# Remodelling an antibody interface with biotin carboxyl carrier protein

The target was the bacterial biotin carboxyl carrier protein of acetyl-CoA carboxylase.

Target (residues unprefixed): MWATPVAEGKTINSPIVGVFYAAPSPDSNPYVSVGQKISKGDTICIVEAMKCMNEIQSELDGEVTEVLVKDGDLVEYGQPLFRVK

Starting Fv (heavy chain H:, light chain L:, each numbered sequentially): VH: QVQLVQSGAEVKETGESLNISCKVSGNTDNEHFISWVRQMPGNGLEWMGRIYLAYSVINYRPSFQGHVTISADKSTSTAYLQWRSLKASDTAMYYCARSILELSEEIDKIPYTYIWGQGTMVTVSS VL: EIVMTQSPLTLPVTPGAPASISCRSSQSLEINEDYTLLDWYLQKPGQSPQLLIYLGSNRASGVPDRFSGSGSGTDFTLKISRVEAEDVGVYYCMQFLEQHDFGQGTRLEIK

Here is the predicted structure of the unmutated complex.
Amino acid sequence: MWATPVAEGKTINSPIVGVFYAAPSPDSNPYVSVGQKISKGDTICIVEAMKCMNEIQSELDGEVTEVLVKDGDLVEYGQPLFRVK
Amino acid sequence: QVQLVQSGAEVKETGESLNISCKVSGNTDNEHFISWVRQMPGNGLEWMGRIYLAYSVINYRPSFQGHVTISADKSTSTAYLQWRSLKASDTAMYYCARSILELSEEIDKIPYTYIWGQGTMVTVSS
Amino acid sequence: EIVMTQSPLTLPVTPGAPASISCRSSQSLEINEDYTLLDWYLQKPGQSPQLLIYLGSNRASGVPDRFSGSGSGTDFTLKISRVEAEDVGVYYCMQFLEQHDFGQGTRLEIK
């Protein structure tokens, strides 16, 4: 059993392939920002696939420490999107 | 200038365990996937699964899940493919490949590219 | 799982002649009309695979312009305008919409 830092081991990963957007529209603020506390079930981004805007919900409680991708990026299934501590 | 260097060829017997490695050199930020691809003698390429090095996020092809273990040591930028008990049907060439999924309007990187290791030949005799 | 079907499986070609390799996927590989999630790889005899075409139609660095990729939806084609001896090997399409799936490979041979 290790005392490895937990903060490095937690990420929220994309459940689908698609185009990442941090905000609900180009004119809106991002759903979450670095330093923001989030709860399980909070909407944190959109991944657009097959002409559908899929809202992605957090599977974790915690604080967002890093946003790992940019608007317009194509992300694949399982790709880390956010780091959470 | 990124290179993937795999561990050397292995000759093993059925029932033995095995751990083969794939070390990434050059660019070692660990923010990328490493995939494992099997090529059985005389056959095509078969994706087995992958790991995102920085956070050990692992995806398996269902047919390989439970039969192999993919892992990583991010302090050495090394991915591993492990068997608990080898079978003769595990005789194959195993490649690791760095898969990149980075698209940006301002980046000239090649998305969805594999940069391949040299391969590790595993021979399992009964 | 996305089934990737290549044809032909063996392609004998006269030097200097054109060649065409088909790849069909069991579901669309298009995302937002901007991205075709399909790569083409060549494995020359005794070598690791190497990237030829990414995102359906983009040539990788150092790949000669006699190679071209086209197609959309579920039907994709790799063309070689004039086959050279160095083009011998096995050509694979690969999808990465989901778990990465390769086609069976097309062995290009000089006849």

All structures and binding outcomes here are predictions, untested by experiment.

## Variant 1

In silico, the affinity of the H:Glu31Ser, H:Leu103Glu, L:Leu97Lys variant fell far below that of the starting design, which remained the template (the best design so far). No reliable complex emerged. L:Leu97 had rested against Val17 and Met50, a hydrophobic patch probably ill suited to lysine, and the new H:Glu103 risked repelling Asp73.

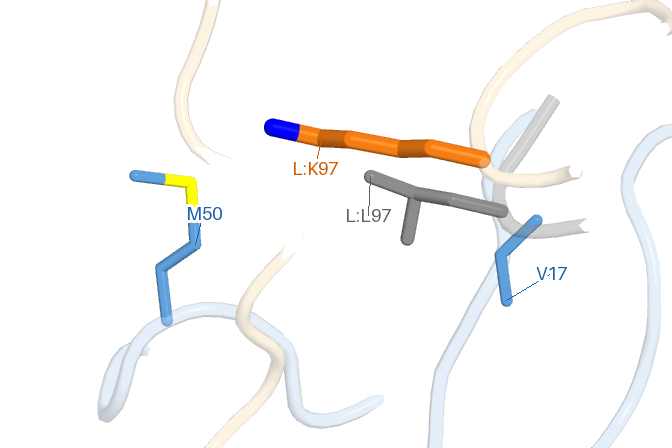
L:Leu97Lys beside Val17 and Met50, with the old side chain gray, the new one orange and target residues blue. Here and below, any dashes link polar atoms that lie close in one sampled model; the description keeps to bonds found in a majority of the models.

## Variant 2

All told, the H:Glu31Ile, H:Arg50Lys, L:Ile31Asp variant was predicted to bind far more weakly. Its placement was uncertain. H:Arg50 had bonded to Glu76 and the Tyr77 backbone. Lysine retained the charge, whereas L:Asp31 introduced one near Val17, Val19 and Leu74, a plausible liability.

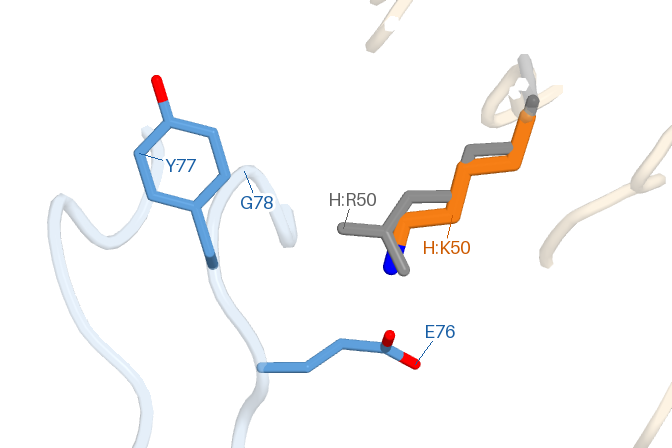
H:Arg50Lys near Glu76 and Tyr77, overlaid on the template's pose.

## Variant 3

The binder bearing H:Tyr52Phe and L:Leu37Asp was expected to stick far worse than the template. It could not be docked dependably. Phenylalanine preserved the ring that had met Pro80, so suspicion fell on the carboxylate replacing L:Leu37 against hydrophobic Val17 and Leu74.

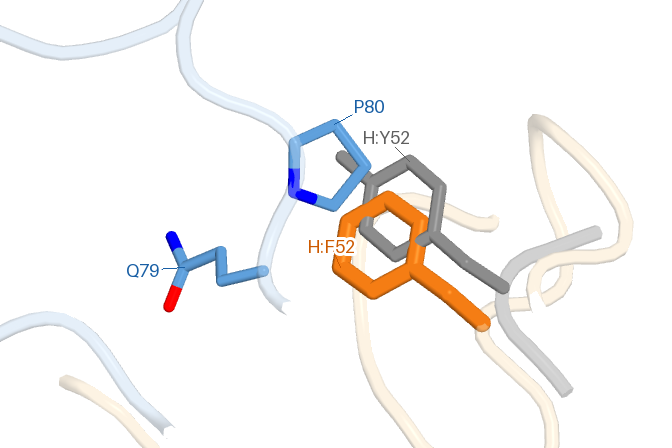
H:Tyr52Phe beside Gln79 and Pro80.

## Variant 4

With H:Arg50Val, H:Tyr55Phe and L:His100Gln, computed affinity declined steeply. The geometry was unresolved, but valine could not reproduce the H:Arg50 salt bridge to Glu76, nor phenylalanine the H:Tyr55 hydrogen bond to Arg83. L:His100, another partner of Glu76, was replaced too.

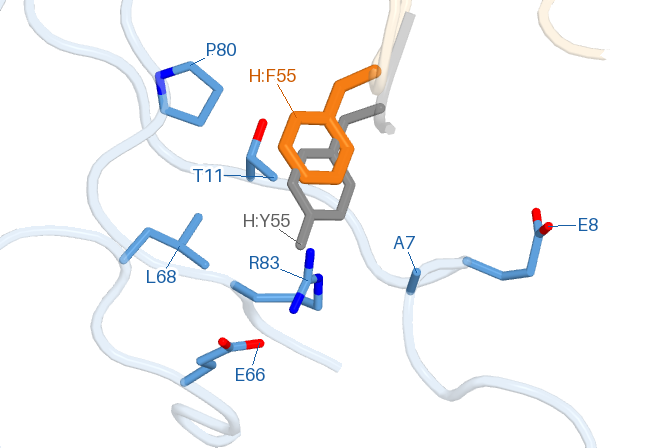
H:Tyr55Phe among Thr11, Leu68, Pro80 and Arg83.

## Variant 5

Overall, the H:Glu31Gln, H:Tyr112Ile, L:Asn32Asp variant was predicted to bind more weakly. No trustworthy pose was found. L:Asn32 had lain against Glu48, which aspartate might repel, and H:Tyr112 had covered Leu74 with a ring that isoleucine lacks.

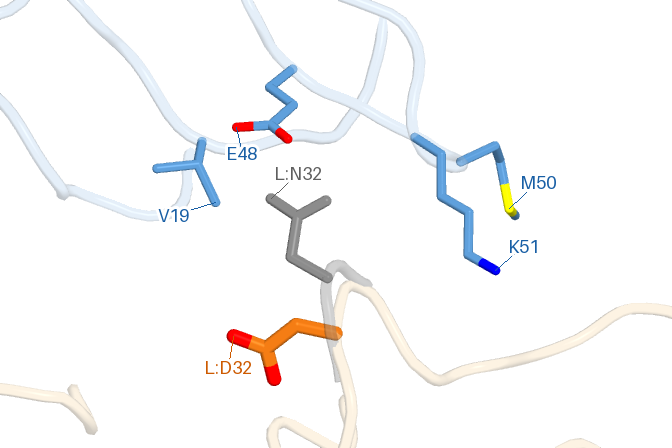
L:Asn32Asp near Glu48, Met50 and Lys51, overlaid on the template's pose.

## Variant 6

The binder carrying H:Phe33Tyr, H:Leu101Ile and L:Asn32His was expected to hold the target less well. The old residues had contacted Glu76 and Gln79, Leu74 through Glu76, and Glu48, respectively. Without a credible complex, the loss went unexplained.

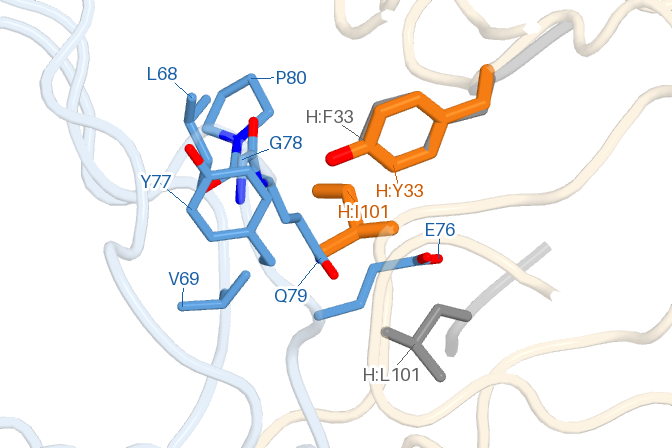
H:Phe33Tyr and H:Leu101Ile near Glu76 and Gln79, overlaid on the template's pose.

## Variant 7

In silico, H:Val57Ser, L:Ser28Gln and L:Tyr35Gly together lowered affinity. The pose was again doubtful. Glycine removed the ring covering Val19 and Leu74, and serine offered Asn13 less surface than valine, so reduced packing was a possible cause.

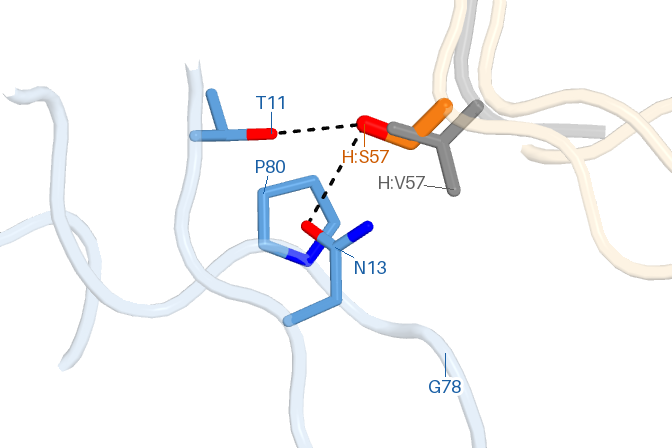
H:Val57Ser near Asn13 and Pro80.

## Variant 8

All told, the H:Phe33Trp, H:Tyr52Trp, H:Tyr55Asp variant was predicted to bind more strongly, and it became the template. H:Trp33 hydrogen-bonded to Glu76, which phenylalanine cannot do, and lay against Gly78 and Gln79. H:Trp52 extended the old Pro80 contact to Gln79.

H:Asp55 gave up tyrosine's packing with Leu68 and Pro80 but kept Thr11 and formed a salt bridge with Arg83, as did the unchanged H:Glu31. Larger rings and complementary charge apparently outweighed a lost bond between L:His100 and Glu76.

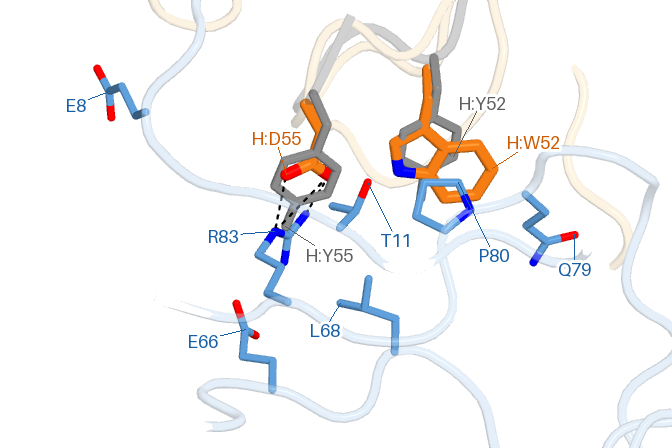
H:Tyr55Asp and H:Tyr52Trp near Thr11, Gln79, Pro80 and Arg83.

## Variant 9

The binder bearing H:Leu101Ile, H:Glu102Arg and L:Glu33Asp was expected to stick better than the template, and replaced it. In CDR-H3, H:Ile101 reached both Leu74 and Glu76, where the template's leucine met only Leu74. L:Asp33 preserved the Lys51 salt bridge. H:Arg102 made no lasting contact, although its charge might suit this acidic surface. Isoleucine had also appeared in variant 6, so it did not guarantee a gain.

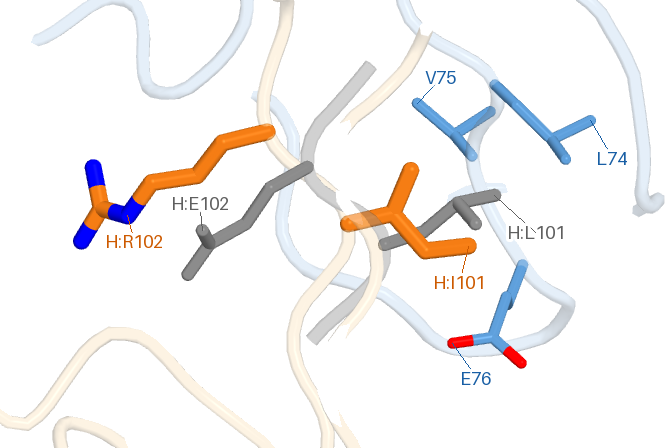
H:Leu101Ile and H:Glu102Arg near Leu74, Val75 and Glu76.

## Variant 10

With H:Asp55Phe, H:Asn59Leu and L:Tyr35His, computed affinity was on par with the template, which was retained. Both salt bridges to Arg83 disappeared, but H:Phe55 nestled among Thr11, Leu68, Pro80 and Arg83, and H:Leu59 leaned on Tyr77. L:His35 left Leu74 and only grazed Val19. New packing seemingly offset the losses.

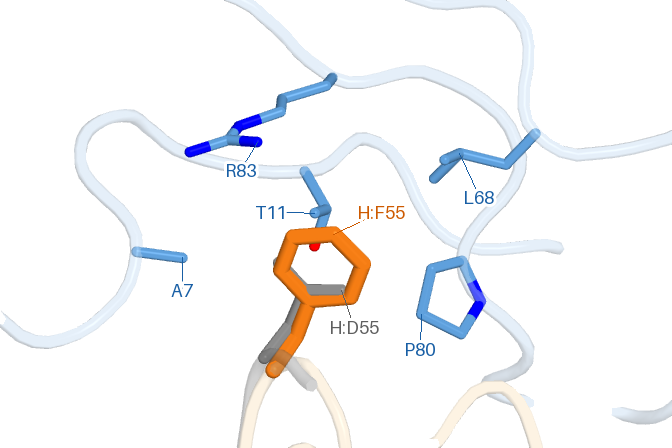
H:Asp55Phe among Thr11, Leu68, Pro80 and Arg83.

## Variant 11

Overall, the H:Arg50Lys, H:Ser104Asn, L:Gln99Asn variant was predicted to bind more strongly and was carried forward. H:Lys50 kept the Glu76 salt bridge, while H:Asn59 took over arginine's hydrogen bond to the Tyr77 backbone. H:Asn104 had no stable partner in this model, and L:Asn99 merely brushed Tyr77. The slimmer lysine may have made room for H:Asn59, which also suggested that variant 2 had suffered from its other replacements.

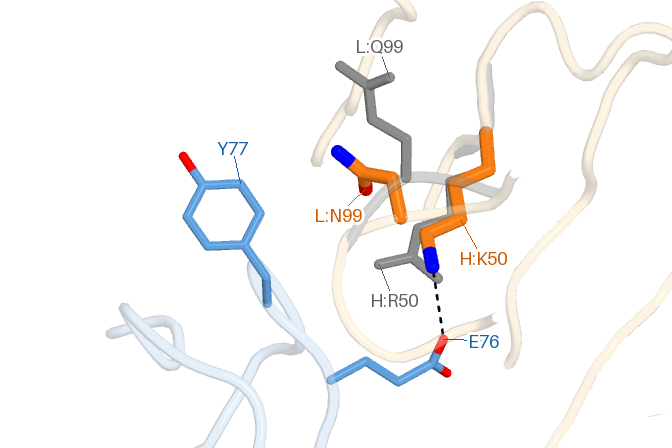
H:Arg50Lys and L:Gln99Asn near Glu76 and Tyr77.

## Variant 12

The binder carrying H:Lys50Arg and H:Asp108Lys was expected to hold the target less well than the template. Arginine reclaimed the Tyr77 backbone, and H:Asn59 lost both its bond and its packing there. Since position H:108 had no persistent contact, this exchange was the more visible explanation.

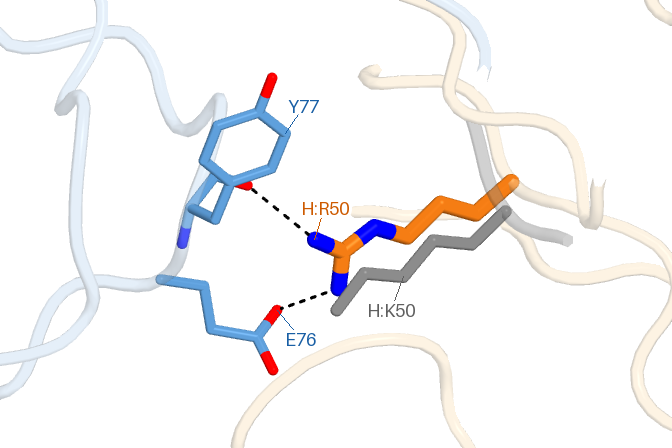
H:Lys50Arg beside Glu76 and Tyr77.

## Variant 13

In silico, the affinity of the L:Leu29Val, L:Glu30Gln variant improved, making it the new template. Neither residue engaged the target appreciably, so the effect was probably indirect, through the shape of CDR-L1. L:Asn32 released Glu48 and Met50, while L:Ile31 settled against Val17 and Gly18 and formed a backbone-to-backbone hydrogen bond with Met50.

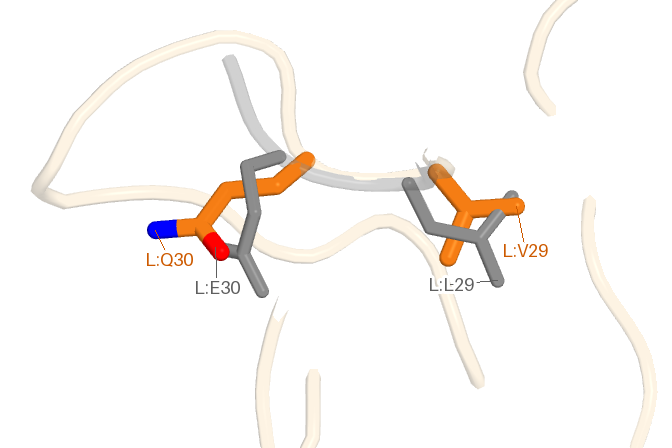
L:Glu30Gln and L:Leu29Val, with the previous binder overlaid on the new pose and no target residue near enough to draw.

## Variant 14

All told, the H:Glu31Asn, H:Lys50Arg, L:Gly56Ala variant was predicted to bind more weakly. H:Asn31 reduced a salt bridge with Arg83 to a hydrogen bond, and L:Ala56 made no lasting contact. Arginine again bonded to Glu76 and Tyr77, and again accompanied a decline, although it was never tested alone.

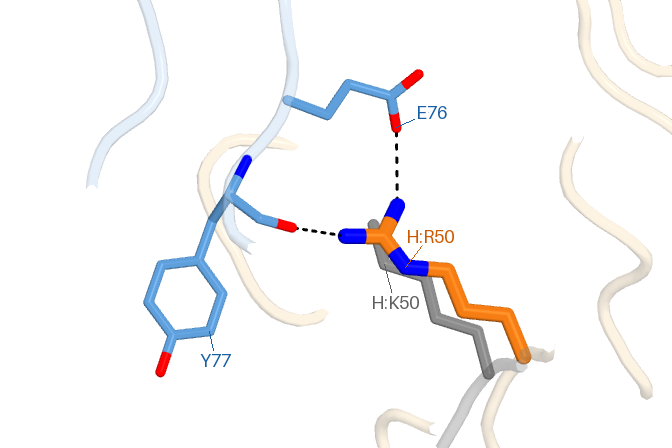
H:Lys50Arg next to Glu76 and Tyr77.

## Variant 15

The binder bearing H:Trp33Leu, H:Glu105Trp and L:Tyr35Lys was expected to stick worse than the template. H:Leu33 lost the Glu76 hydrogen bond and the packing along Gly78 and Gln79, while L:Lys35 kept Val19 but not Leu74. Losing these rings apparently cost more than was recovered from H:Trp105 meeting Lys70 and from new polar bonds elsewhere.

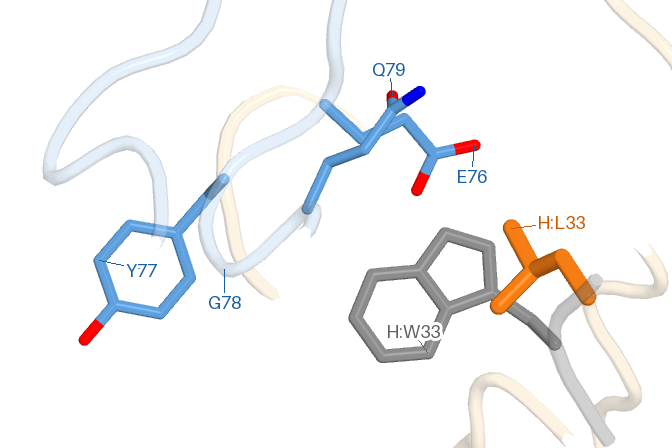
H:Trp33Leu beside Glu76, Gly78 and Gln79.

## Variant 16

With H:Asn59Ala, H:Leu103Pro and H:Asn104His, computed affinity roughly matched the template, which stayed in place. Alanine scarcely reached Tyr77, whose backbone bonded to H:Lys50 instead. Proline abandoned Leu74, and histidine lost the hydrogen bonds that H:Asn104 made in this template to Asp73 and the Gly72 backbone. The contacts did not explain this tolerance.

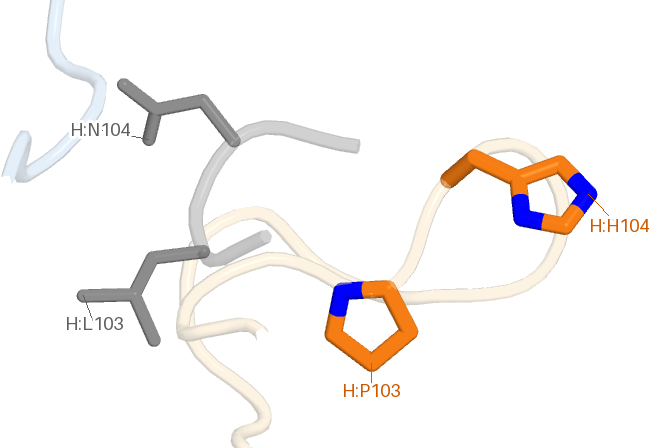
H:Asn104His and H:Leu103Pro, with the template overlaid on the new pose and no target residue near enough to draw.

## Variant 17

Overall, the H:Trp33Phe, H:Trp52Tyr, L:Leu37Ile variant was predicted to bind much like the template, and was not adopted. H:Phe33 still contacted Glu76 and Gln79, without a hydrogen bond, and H:Tyr52 retained Pro80. L:Ile37 added Leu74 to its Val17 contact, and H:Lys50 bonded to the Tyr77 backbone. Smaller aromatics thus seemed adequate in this setting.

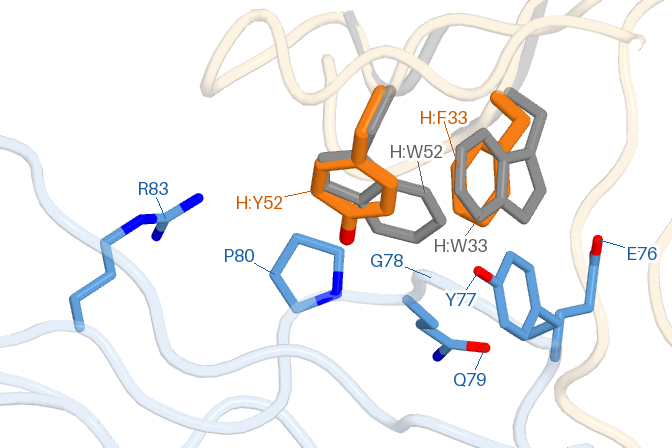
H:Trp33Phe and H:Trp52Tyr along Glu76, Gln79 and Pro80.

## Variant 18

The binder carrying H:Ile101Phe, H:Asn104Leu and L:Leu37Trp was expected to hold the target far less well. H:Phe101 kept Leu74 but lost Glu76, and H:Leu104 forfeited the bonds to Gly72 and Asp73. L:Trp37 touched Val17 and Leu74, while L:Ile31 shifted from Gly18 to Ala49. Because variant 16 had tolerated losing the H:Asn104 bonds, crowding by the larger rings was the likelier cause.

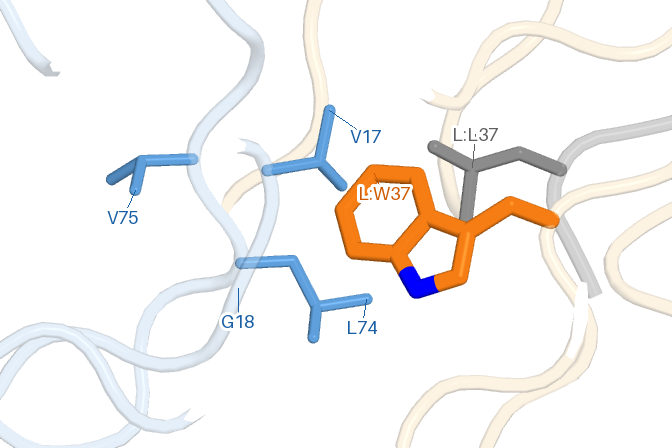
L:Leu37Trp beside Val17, Gly18 and Leu74.

## The resulting design

Variant 13, which accumulated the replacements of variants 8, 9 and 11, was the best overall. Its interface was confidently modelled, and its predicted binding far exceeded that of the starting design.

Final Fv: VH: QVQLVQSGAEVKETGESLNISCKVSGNTDNEHWISWVRQMPGNGLEWMGKIWLADSVINYRPSFQGHVTISADKSTSTAYLQWRSLKASDTAMYYCARSIIRLNEEIDKIPYTYIWGQGTMVTVSS VL: EIVMTQSPLTLPVTPGAPASISCRSSQSVQINDDYTLLDWYLQKPGQSPQLLIYLGSNRASGVPDRFSGSGSGTDFTLKISRVEAEDVGVYYCMQFLENHDFGQGTRLEIK

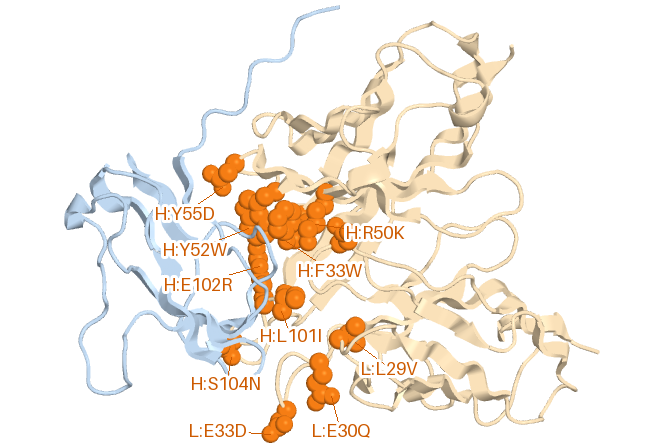
The final complex, with the target pale blue, the binder pale orange and side chains differing from the start as orange spheres.

## What the target asks of a binder

Because replacements came in groups, each preference was an inference. Around Glu76 to Pro80, the predictions favored a positive charge at H:50, preferably lysine, and aromatic rings at H:33 and H:52, though not necessarily tryptophan. Arg83 was well served by acids at H:31 and H:55, with an aromatic at H:55 a workable alternative.

The hydrophobic patch of Val17, Val19 and Leu74 suited medium aliphatic side chains at H:101, L:31, L:37 and L:97, with tyrosine at L:35. Positions H:59, H:103 and H:104 appeared more forgiving. The predictions argued against placing charges on that patch, bulky rings at H:101 and L:37, and removing the partners of Glu76.